# Nanobody contacts on an AtuA-like ferredoxin-fold protein

A surface that mixes leucines and alanines with charged side chains and exposed backbone poses a problem of balance. A binder gains by covering the nonpolar groups, but pays for each polar group that it takes out of water and leaves without a partner. The site considered here is such a surface, formed mostly by helices and loops of an archaeal AtuA-like ferredoxin-fold domain-containing protein. All structures and binding outcomes below are computed predictions, not measurements.

Target sequence: MREWPQPTTVGELAHARSGDKGDRVNIGVIATDEAAFERLGEQLTAARVAAHFEGLIDGDVTRYRLENIHAFNFVGTQALDGGGQVSLRYDTQGKTYAALLLACELPATTDH

Starting nanobody: EVQLVESGGRLVRTGGSLRLSCAASGFTFNPLGMGWFRQAPGKEREVVAAIIMKNNSTWHADFVKGRFTISRDNAKNTVYLQMNSLKPEDTAVYYCAAIGRPSGRERQYYWGQGTQVTVSS

Predicted complex (target, then binder):
Amino acid sequence: MREWPQPTTVGELAHARSGDKGDRVNIGVIATDEAAFERLGEQLTAARVAAHFEGLIDGDVTRYRLENIHAFNFVGTQALDGGGQVSLRYDTQGKTYAALLLACELPATTDH
Amino acid sequence: EVQLVESGGRLVRTGGSLRLSCAASGFTFNPLGMGWFRQAPGKEREVVAAIIMKNNSTWHADFVKGRFTISRDNAKNTVYLQMNSLKPEDTAVYYCAAIGRPSGRERQYYWGQGTQVTVSS
Repeated sequence: MREWPQPTTVGELAHARSGDKGDRVNIGVIATDEAAFERLGEQLTAARVAAHFEGLIDGDVTRYRLENIHAFNFVGTQALDGGGQVSLRYDTQGKTYAALLLACELPATTDH
Repeated sequence: EVQLVESGGRLVRTGGSLRLSCAASGFTFNPLGMGWFRQAPGKEREVVAAIIMKNNSTWHADFVKGRFTISRDNAKNTVYLQMNSLKPEDTAVYYCAAIGRPSGRERQYYWGQGTQVTVSS
């Protein structure tokens, strides 16, 4: 098994973009290189993403792996509800999810 | 009603430092996530930094890494943006944003009115 001696965040390993349709959010995570892709593949599971977004994504999280471009796509259902301050009219709810995913911590691996 | 109130934006010289703050006004609000966005004239709004409130995980955009740090007051729903080594390119209106479930309701997104940061050569 690979060892990752230091903790990191998704944002150190990848860029992210997100969008929405209905109550679903799609978060594309594009690894910066092959090593980052391998770490994300091992550590950034659908379960970890679901836990990271507890309270923000009420439905299921599904991960899709895109080997040829070193990327993952996460689909979360029941993720986007109405509301918020109307003083700013923005198409930015999906961008918030991408930024928040990039803050997700990935631990160092230990066998201890 | 929940309102986000930014403060701290002002004119500073290149190389200077500035601390922005964002606080809920009116009553306690327990957000799930908070962040800072900025928008320069004629440009699209871009995310600067974000924090997950439950575990204080943070993220910073590459264009501010090493210079800006998001943080929060653990006792309050207040976030800060410490801005060091400021450049003219950092000139923008900075917005605080939050997502949460006030009173157990549906997820809601909140935006502040913005605070102007101007970095002079």

Residues are numbered sequentially along each chain, without an antibody numbering scheme. Each variant is made from the best design so far, called the reference, and compared with it.

## CDR3 and the target's loops

The Y109E variant is built from the starting design and is predicted to be the stronger binder. With Tyr109 in CDR3, the nanobody has no reliable placement on the target. With Glu109 it has one, in which the new side chain lies against target Leu80 and hydrogen-bonds to target Thr96. A side chain slimmer than tyrosine may fit this spot more easily, though there are no earlier contacts to compare. Y109E is carried forward in the new reference.

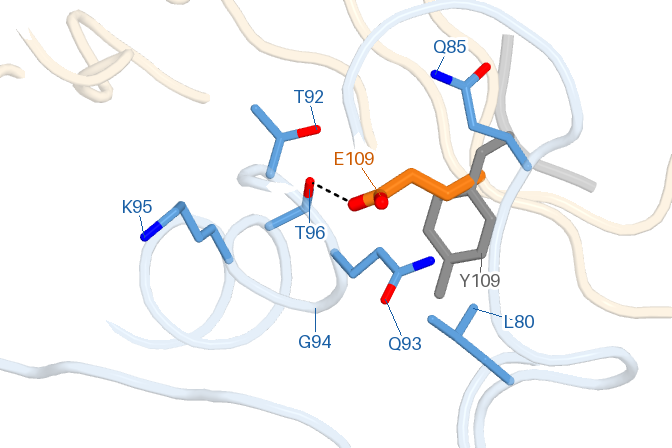
Y109E, with the old side chain in gray, the new one in orange, and target residues including Leu80, Gln93 and Thr96 in blue. Each close-up shows one of several predicted models, with close polar atoms joined by dashes; the discussion ignores those that don't recur across predictions.

Predicted binding with R101W/R107N worsens sharply. In the reference, both CDR3 arginines form salt bridges with target Asp58. Binder Arg107 also rests on target Gly55, Leu56 and Ala79, hydrogen-bonds to the target backbone at Leu56, Gln78 and Ala79, and bonds through its own backbone to target Asp81. The variant cannot be placed with confidence. Removing both positive charges near Asp58 may contribute, but the two swaps cannot be judged separately.

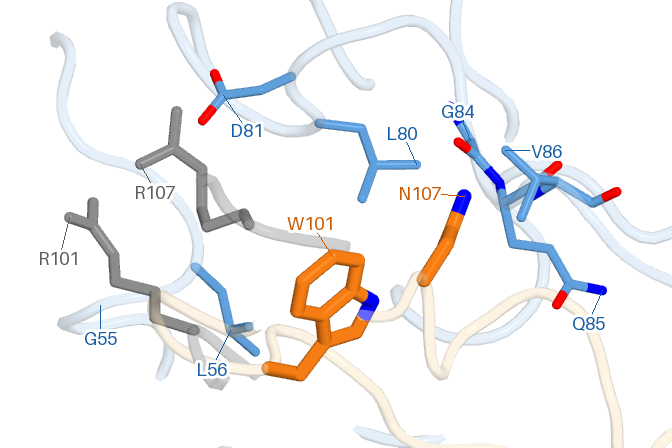
R101W/R107N overlaid on the reference pose, with target Gly55, Leu56, Leu80 and Asp81.

Note on R107K/E109K: predicted binding goes down. Lysine keeps the charge at binder position 107 but lacks arginine's flat, branched group of hydrogen-bond donors. At 109 it reverses the charge of the residue that bonds to target Thr96. No dependable pose results, and either change could be responsible.

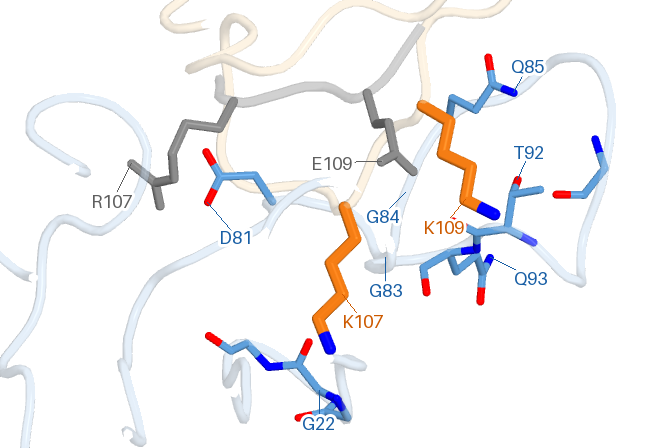
R107K/E109K overlaid on the reference pose, near target Asp81, Gln85, Arg89, Thr92 and Gln93.

The R107L variant, built from the same reference, is modelled as a far weaker binder. Leucine's side chain can supply neither the salt bridge to target Asp58 nor the hydrogen bonds to the target backbone, and the nanobody loses its defined position. The cost belongs to position 107 alone, but it could reflect leucine's particular shape as much as the missing polar contacts.

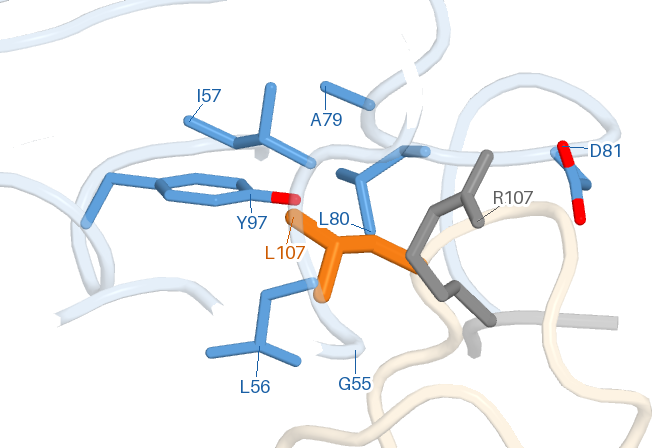
R107L overlaid on the reference pose, among target Gly55, Leu56, Ala79, Leu80 and Tyr97.

Computed binding with Y110Q worsens. Tyr110 in CDR3 makes no consistent contact with the target, yet glutamine there leaves the pose uncertain. The contacts do not explain this, although the tyrosine might help support the loop.

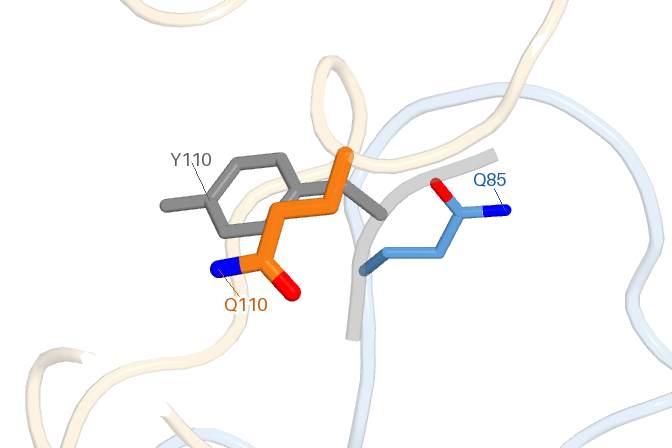
Y110Q overlaid on the reference pose, with target Gln85.

## CDR2 and the edge of the interface

Note on N55T/Y110W: expected binding goes down. Neither Asn55 in CDR2 nor Tyr110 in CDR3 engages the target steadily in the reference, and the variant has no settled placement. Keeping an aromatic ring at 110 does not protect this pair, but the loss cannot be assigned to either swap or to a specific contact.

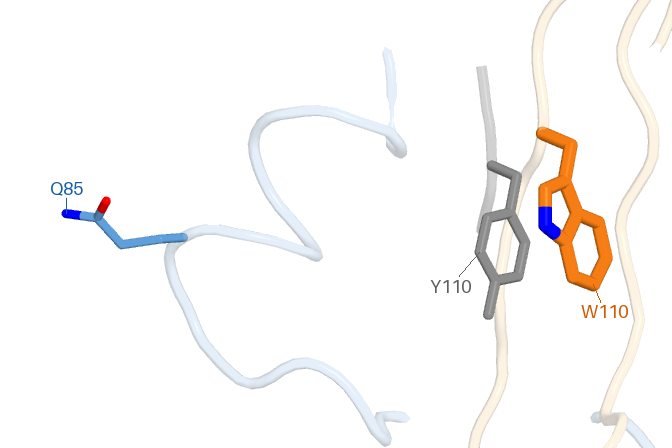
The Y110W swap beside target Gln85.

The R105T variant is predicted to be neither stronger nor weaker than the reference. Arginine and threonine at this CDR3 position both only graze target Asp81. A hydrogen bond from the backbone of binder Arg107 to that aspartate disappears at no evident cost. The charge at 105 therefore seems to add little, despite the acid nearby. The reference keeps Arg105.

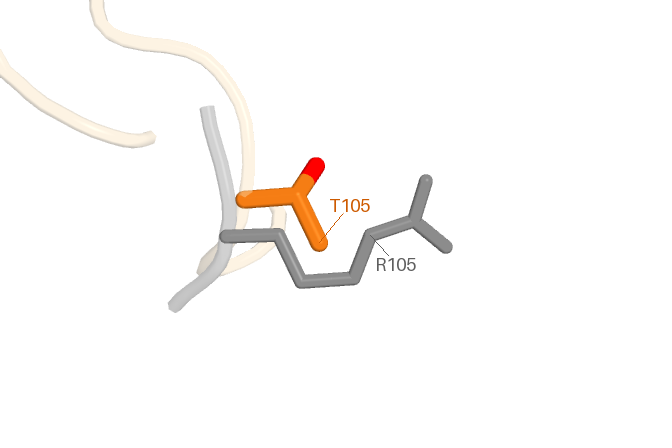
R105T, with no target residue near enough to be drawn.

Modelled binding with W59L worsens. Trp59 in CDR2 lies across the helical target residues Leu102 and Ala103, and with leucine the pose is no longer well defined. Leucine is also hydrophobic, so the likely loss is the broad, flat surface with which the indole ring covers this patch.

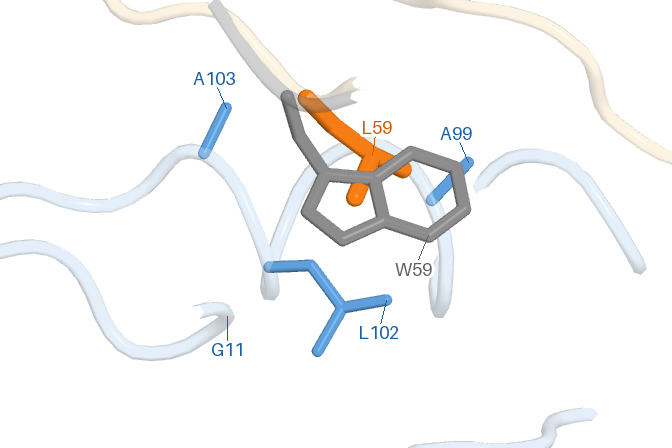
W59L overlaid on the reference pose, with target Gly11, Ala99, Leu102 and Ala103.

## CDR3 around target Leu56 and Asp58

Note on R107Y/E109M: predicted binding goes down steeply. Tyrosine replaces the arginine that bonds to target Asp58 and the surrounding loops, while methionine replaces the glutamate that bonds to target Thr96. No reliable pose remains. A rigid ring at 107 may be hard to accommodate, but this pair does not isolate that effect.

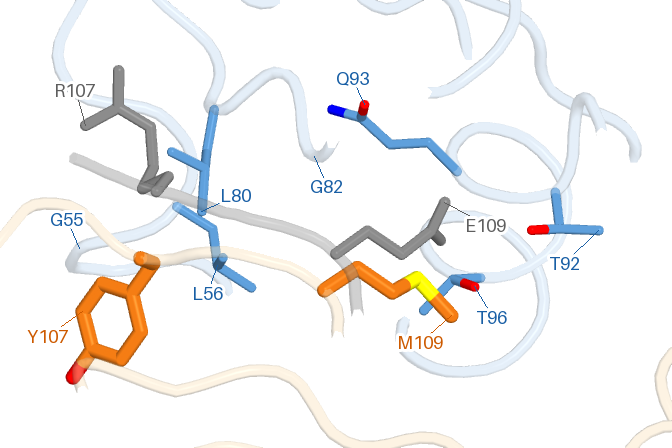
R107Y/E109M with target Leu56, Leu80, Thr92, Gln93 and Thr96.

The R101P variant is computed to be a weaker binder than the reference. It gives up the salt bridge between binder Arg101 and target Asp58, and its placement is uncertain. The result is consistent with a useful charge pair, though proline also restricts the backbone and could distort CDR3.

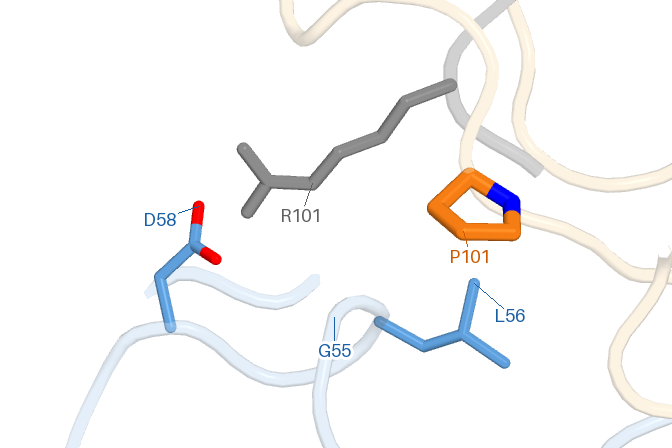
R101P with target Gly55, Leu56 and Asp58.

Predicted binding with G100Q worsens. Gly100 in CDR3 only brushes target Leu56, yet glutamine leaves the nanobody without a clear pose. So light a contact explains little. The loop may depend on glycine's small size or on backbone angles that other residues adopt poorly.

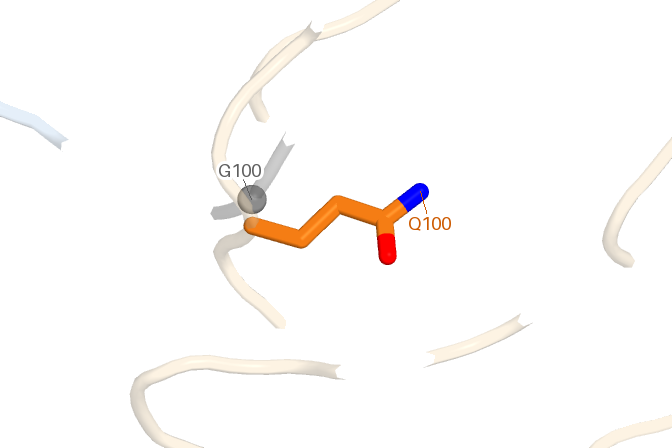
G100Q, with no target residue within drawing range.

## The helix bearing target Leu100 and Ala103

Note on S57I: computed binding goes down. Ser57 in CDR2 sits against target Ala103 and hydrogen-bonds to target Glu105, whereas the isoleucine variant cannot be positioned reliably. Isoleucine has no hydroxyl and would put nonpolar bulk beside a carboxylate, which probably suits this end of the helix poorly.

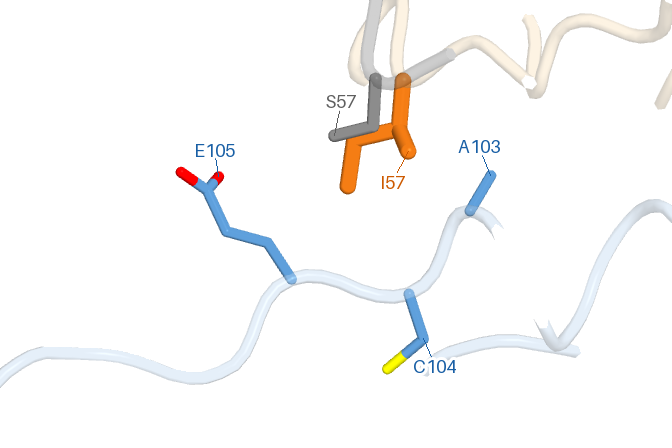
S57I with target Ala103, Cys104 and Glu105.

The G33K/I99L variant is expected to be the weaker binder. In the reference, Gly33 in CDR1 lightly meets target Leu100, and Ile99 in CDR3 nestles against target Leu56, Thr96 and Tyr97. The variant has no trustworthy pose. A long, charged lysine may crowd the nonpolar helix face, or leucine's different branching may spoil the fit at 99. The pair cannot distinguish these possibilities.

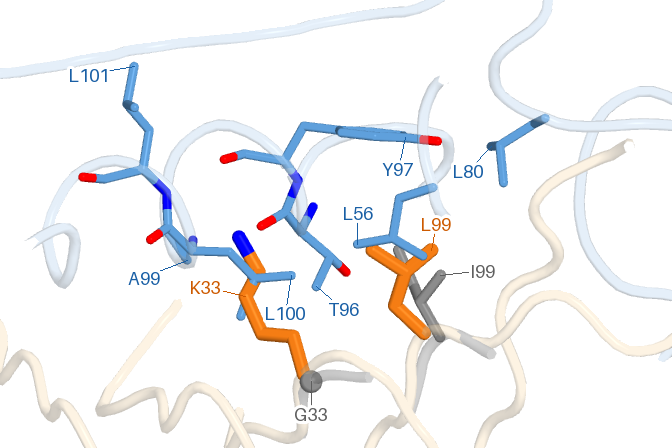
G33K/I99L overlaid on the reference pose, with target Leu56, Thr96, Tyr97 and Leu100.

## Across the site, from target His52 to Thr92

Modelled binding with R107H holds. His107 touches target Leu56 and hydrogen-bonds to the target backbone at Gly55 and Leu56. It lacks arginine's salt bridge to target Asp58 and its bonds to Gln78, Ala79 and Asp81, while binder Glu109 gains a hydrogen bond to the backbone of target Lys95. The salt bridge from 107 thus appears dispensable, perhaps because the new bonds compensate. The reference still carries only Y109E.

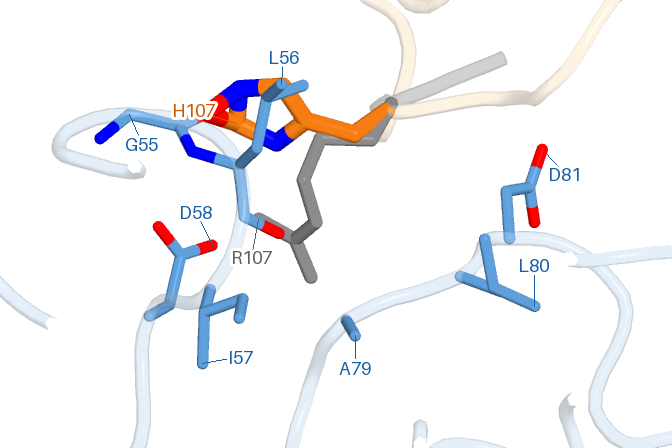
R107H among target Gly55, Leu56, Asp58, Ala79 and Asp81.

Note on R107V/E109L: predicted binding goes up by a large margin. Val107 trades arginine's polar network for nonpolar contact with target Leu56. Leu109 rests against target Thr92 and Gln93, in place of glutamate's contacts with Leu80 and Thr96.

The pose also shifts, creating new framework contacts. Binder Phe37 meets target Thr92, binder Glu44 forms a salt bridge with target Lys95, and the backbone of binder Arg45 hydrogen-bonds to the same lysine. In exchange, binder Leu32 leaves target Gly55, and binder Ser57 loses its hydrogen bond to target Glu105.

A compact valine and a nonpolar residue at 109 may together let the nanobody seat better. Neither swap can take the credit alone, and R107L suggests that hydrophobicity at 107 is not sufficient. Both swaps are carried forward in the new reference.

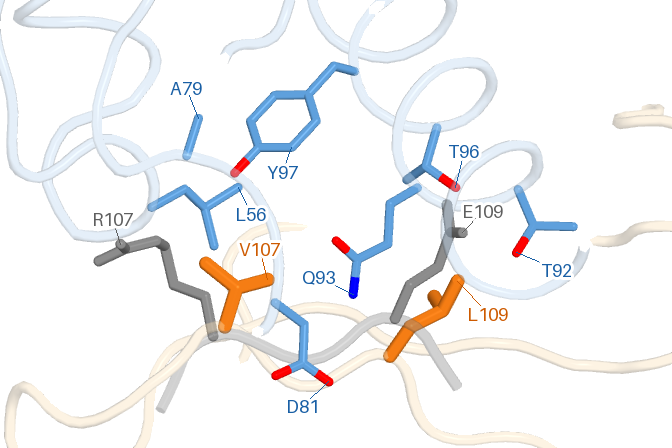
R107V/E109L with target Leu56, Ala79, Thr92, Gln93 and Thr96.

The I52V variant is built from this new reference and is predicted to be the stronger binder. Ile52 in CDR2 contacts target His52, Leu100 and Ala103, while the shorter valine keeps only the histidine. Binder Lys54 gains a hydrogen bond to the backbone of target His52, and binder Val107 now reaches target Ala79. Trimming the side chain plausibly lets other residues settle closer. I52V joins the reference.

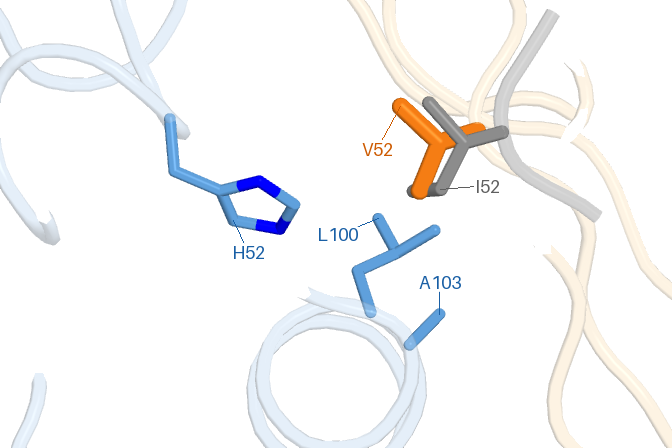
I52V with target His52, Leu100 and Ala103.

Computed binding with V52P/L109F worsens greatly. Both new residues keep the old partners and add others: Pro52 reaches target Leu100 and Ala103, and Phe109 reaches target Thr96. However, binder Leu32 loses target Phe53, and binder Lys54 loses its hydrogen bonds to the target backbone at Ala51 and His52. Proline may reshape CDR2, or the larger ring may prop the interface open. Either way, the added local contact seems not to repay the losses elsewhere.

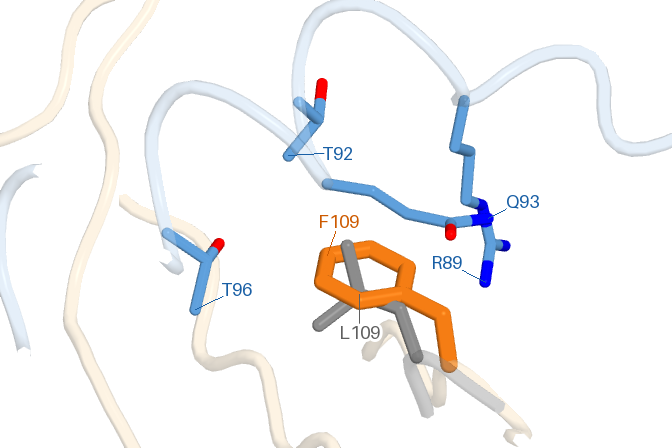
The L109F swap with target Arg89, Thr92, Gln93 and Thr96.

Note on V107Y: modelled binding goes down sharply. Val107 fits against target Leu56, Ala79 and Leu80, while tyrosine keeps both leucines, loses Ala79 and extends to target Leu88. Binder Lys54 loses its bond to the backbone of target His52, and binder Ile99 comes away from target Thr96. Binder Ser57 trades its hydrogen bond to the backbone of target Ala103 for simple contact there and a bond to target Glu105. These scattered changes suggest that the ring is too bulky and displaces the nanobody, so the reference keeps Val107.

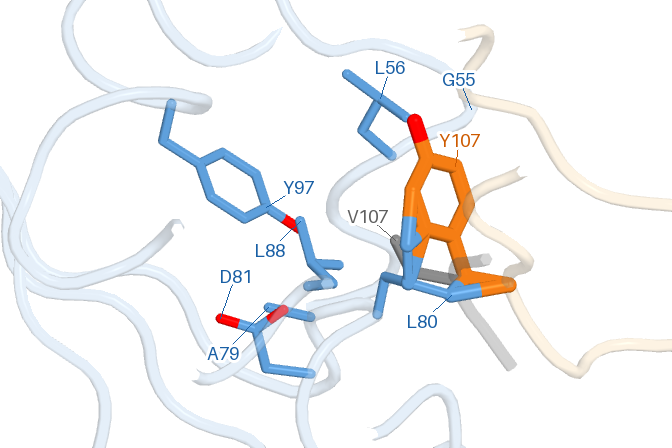
V107Y with target Leu56, Ala79, Leu80 and Leu88.

## The whole interface

The best design overall differs from the start by I52V/R107V/Y109L. It is predicted to bind far better than the start, and its interface is modelled with confidence.

Best design: EVQLVESGGRLVRTGGSLRLSCAASGFTFNPLGMGWFRQAPGKEREVVAAIVMKNNSTWHADFVKGRFTISRDNAKNTVYLQMNSLKPEDTAVYYCAAIGRPSGREVQLYWGQGTQVTVSS

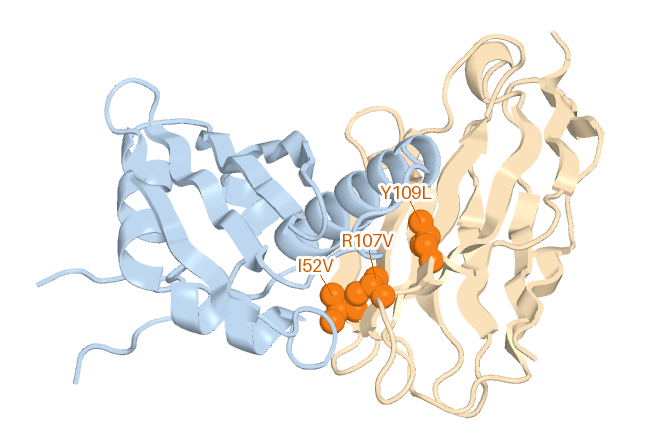
The final complex, with the target in pale blue, the binder in pale orange, and side chains that differ from the start as orange spheres.

In CDR3, the predictions favor aliphatic side chains of the appropriate size. Ile99 and Val107 share target Leu56 with Leu32 of CDR1, while Leu109 covers target Thr92 alongside framework Phe37 and Trp111. Val107 and Leu109 are supported as a pair and are best kept together. In CDR2, the predictions favor a small valine at 52 against target His52, a small polar serine at 57, and a broad tryptophan at 59 over target Ala99, Leu102 and Ala103.

Polar contacts complete the modelled interface. Binder Arg101 pairs with target Asp58, and binder Lys54 bonds to the target backbone at Ala51 and His52. Framework Glu44 and Lys65 pair with target Lys95 and Glu12, respectively. Of these binder residues, only Arg101 is tested by a swap.

The predictions argue against tyrosine at binder position 107, leucine there alongside Glu109, proline at 101, isoleucine at 57 and leucine at 59. They also favor leaving Gly100 and Tyr110 in place, although neither has much direct contact with the target. A side chain that touches more of this target is not necessarily favored, especially when contacts elsewhere are lost with it.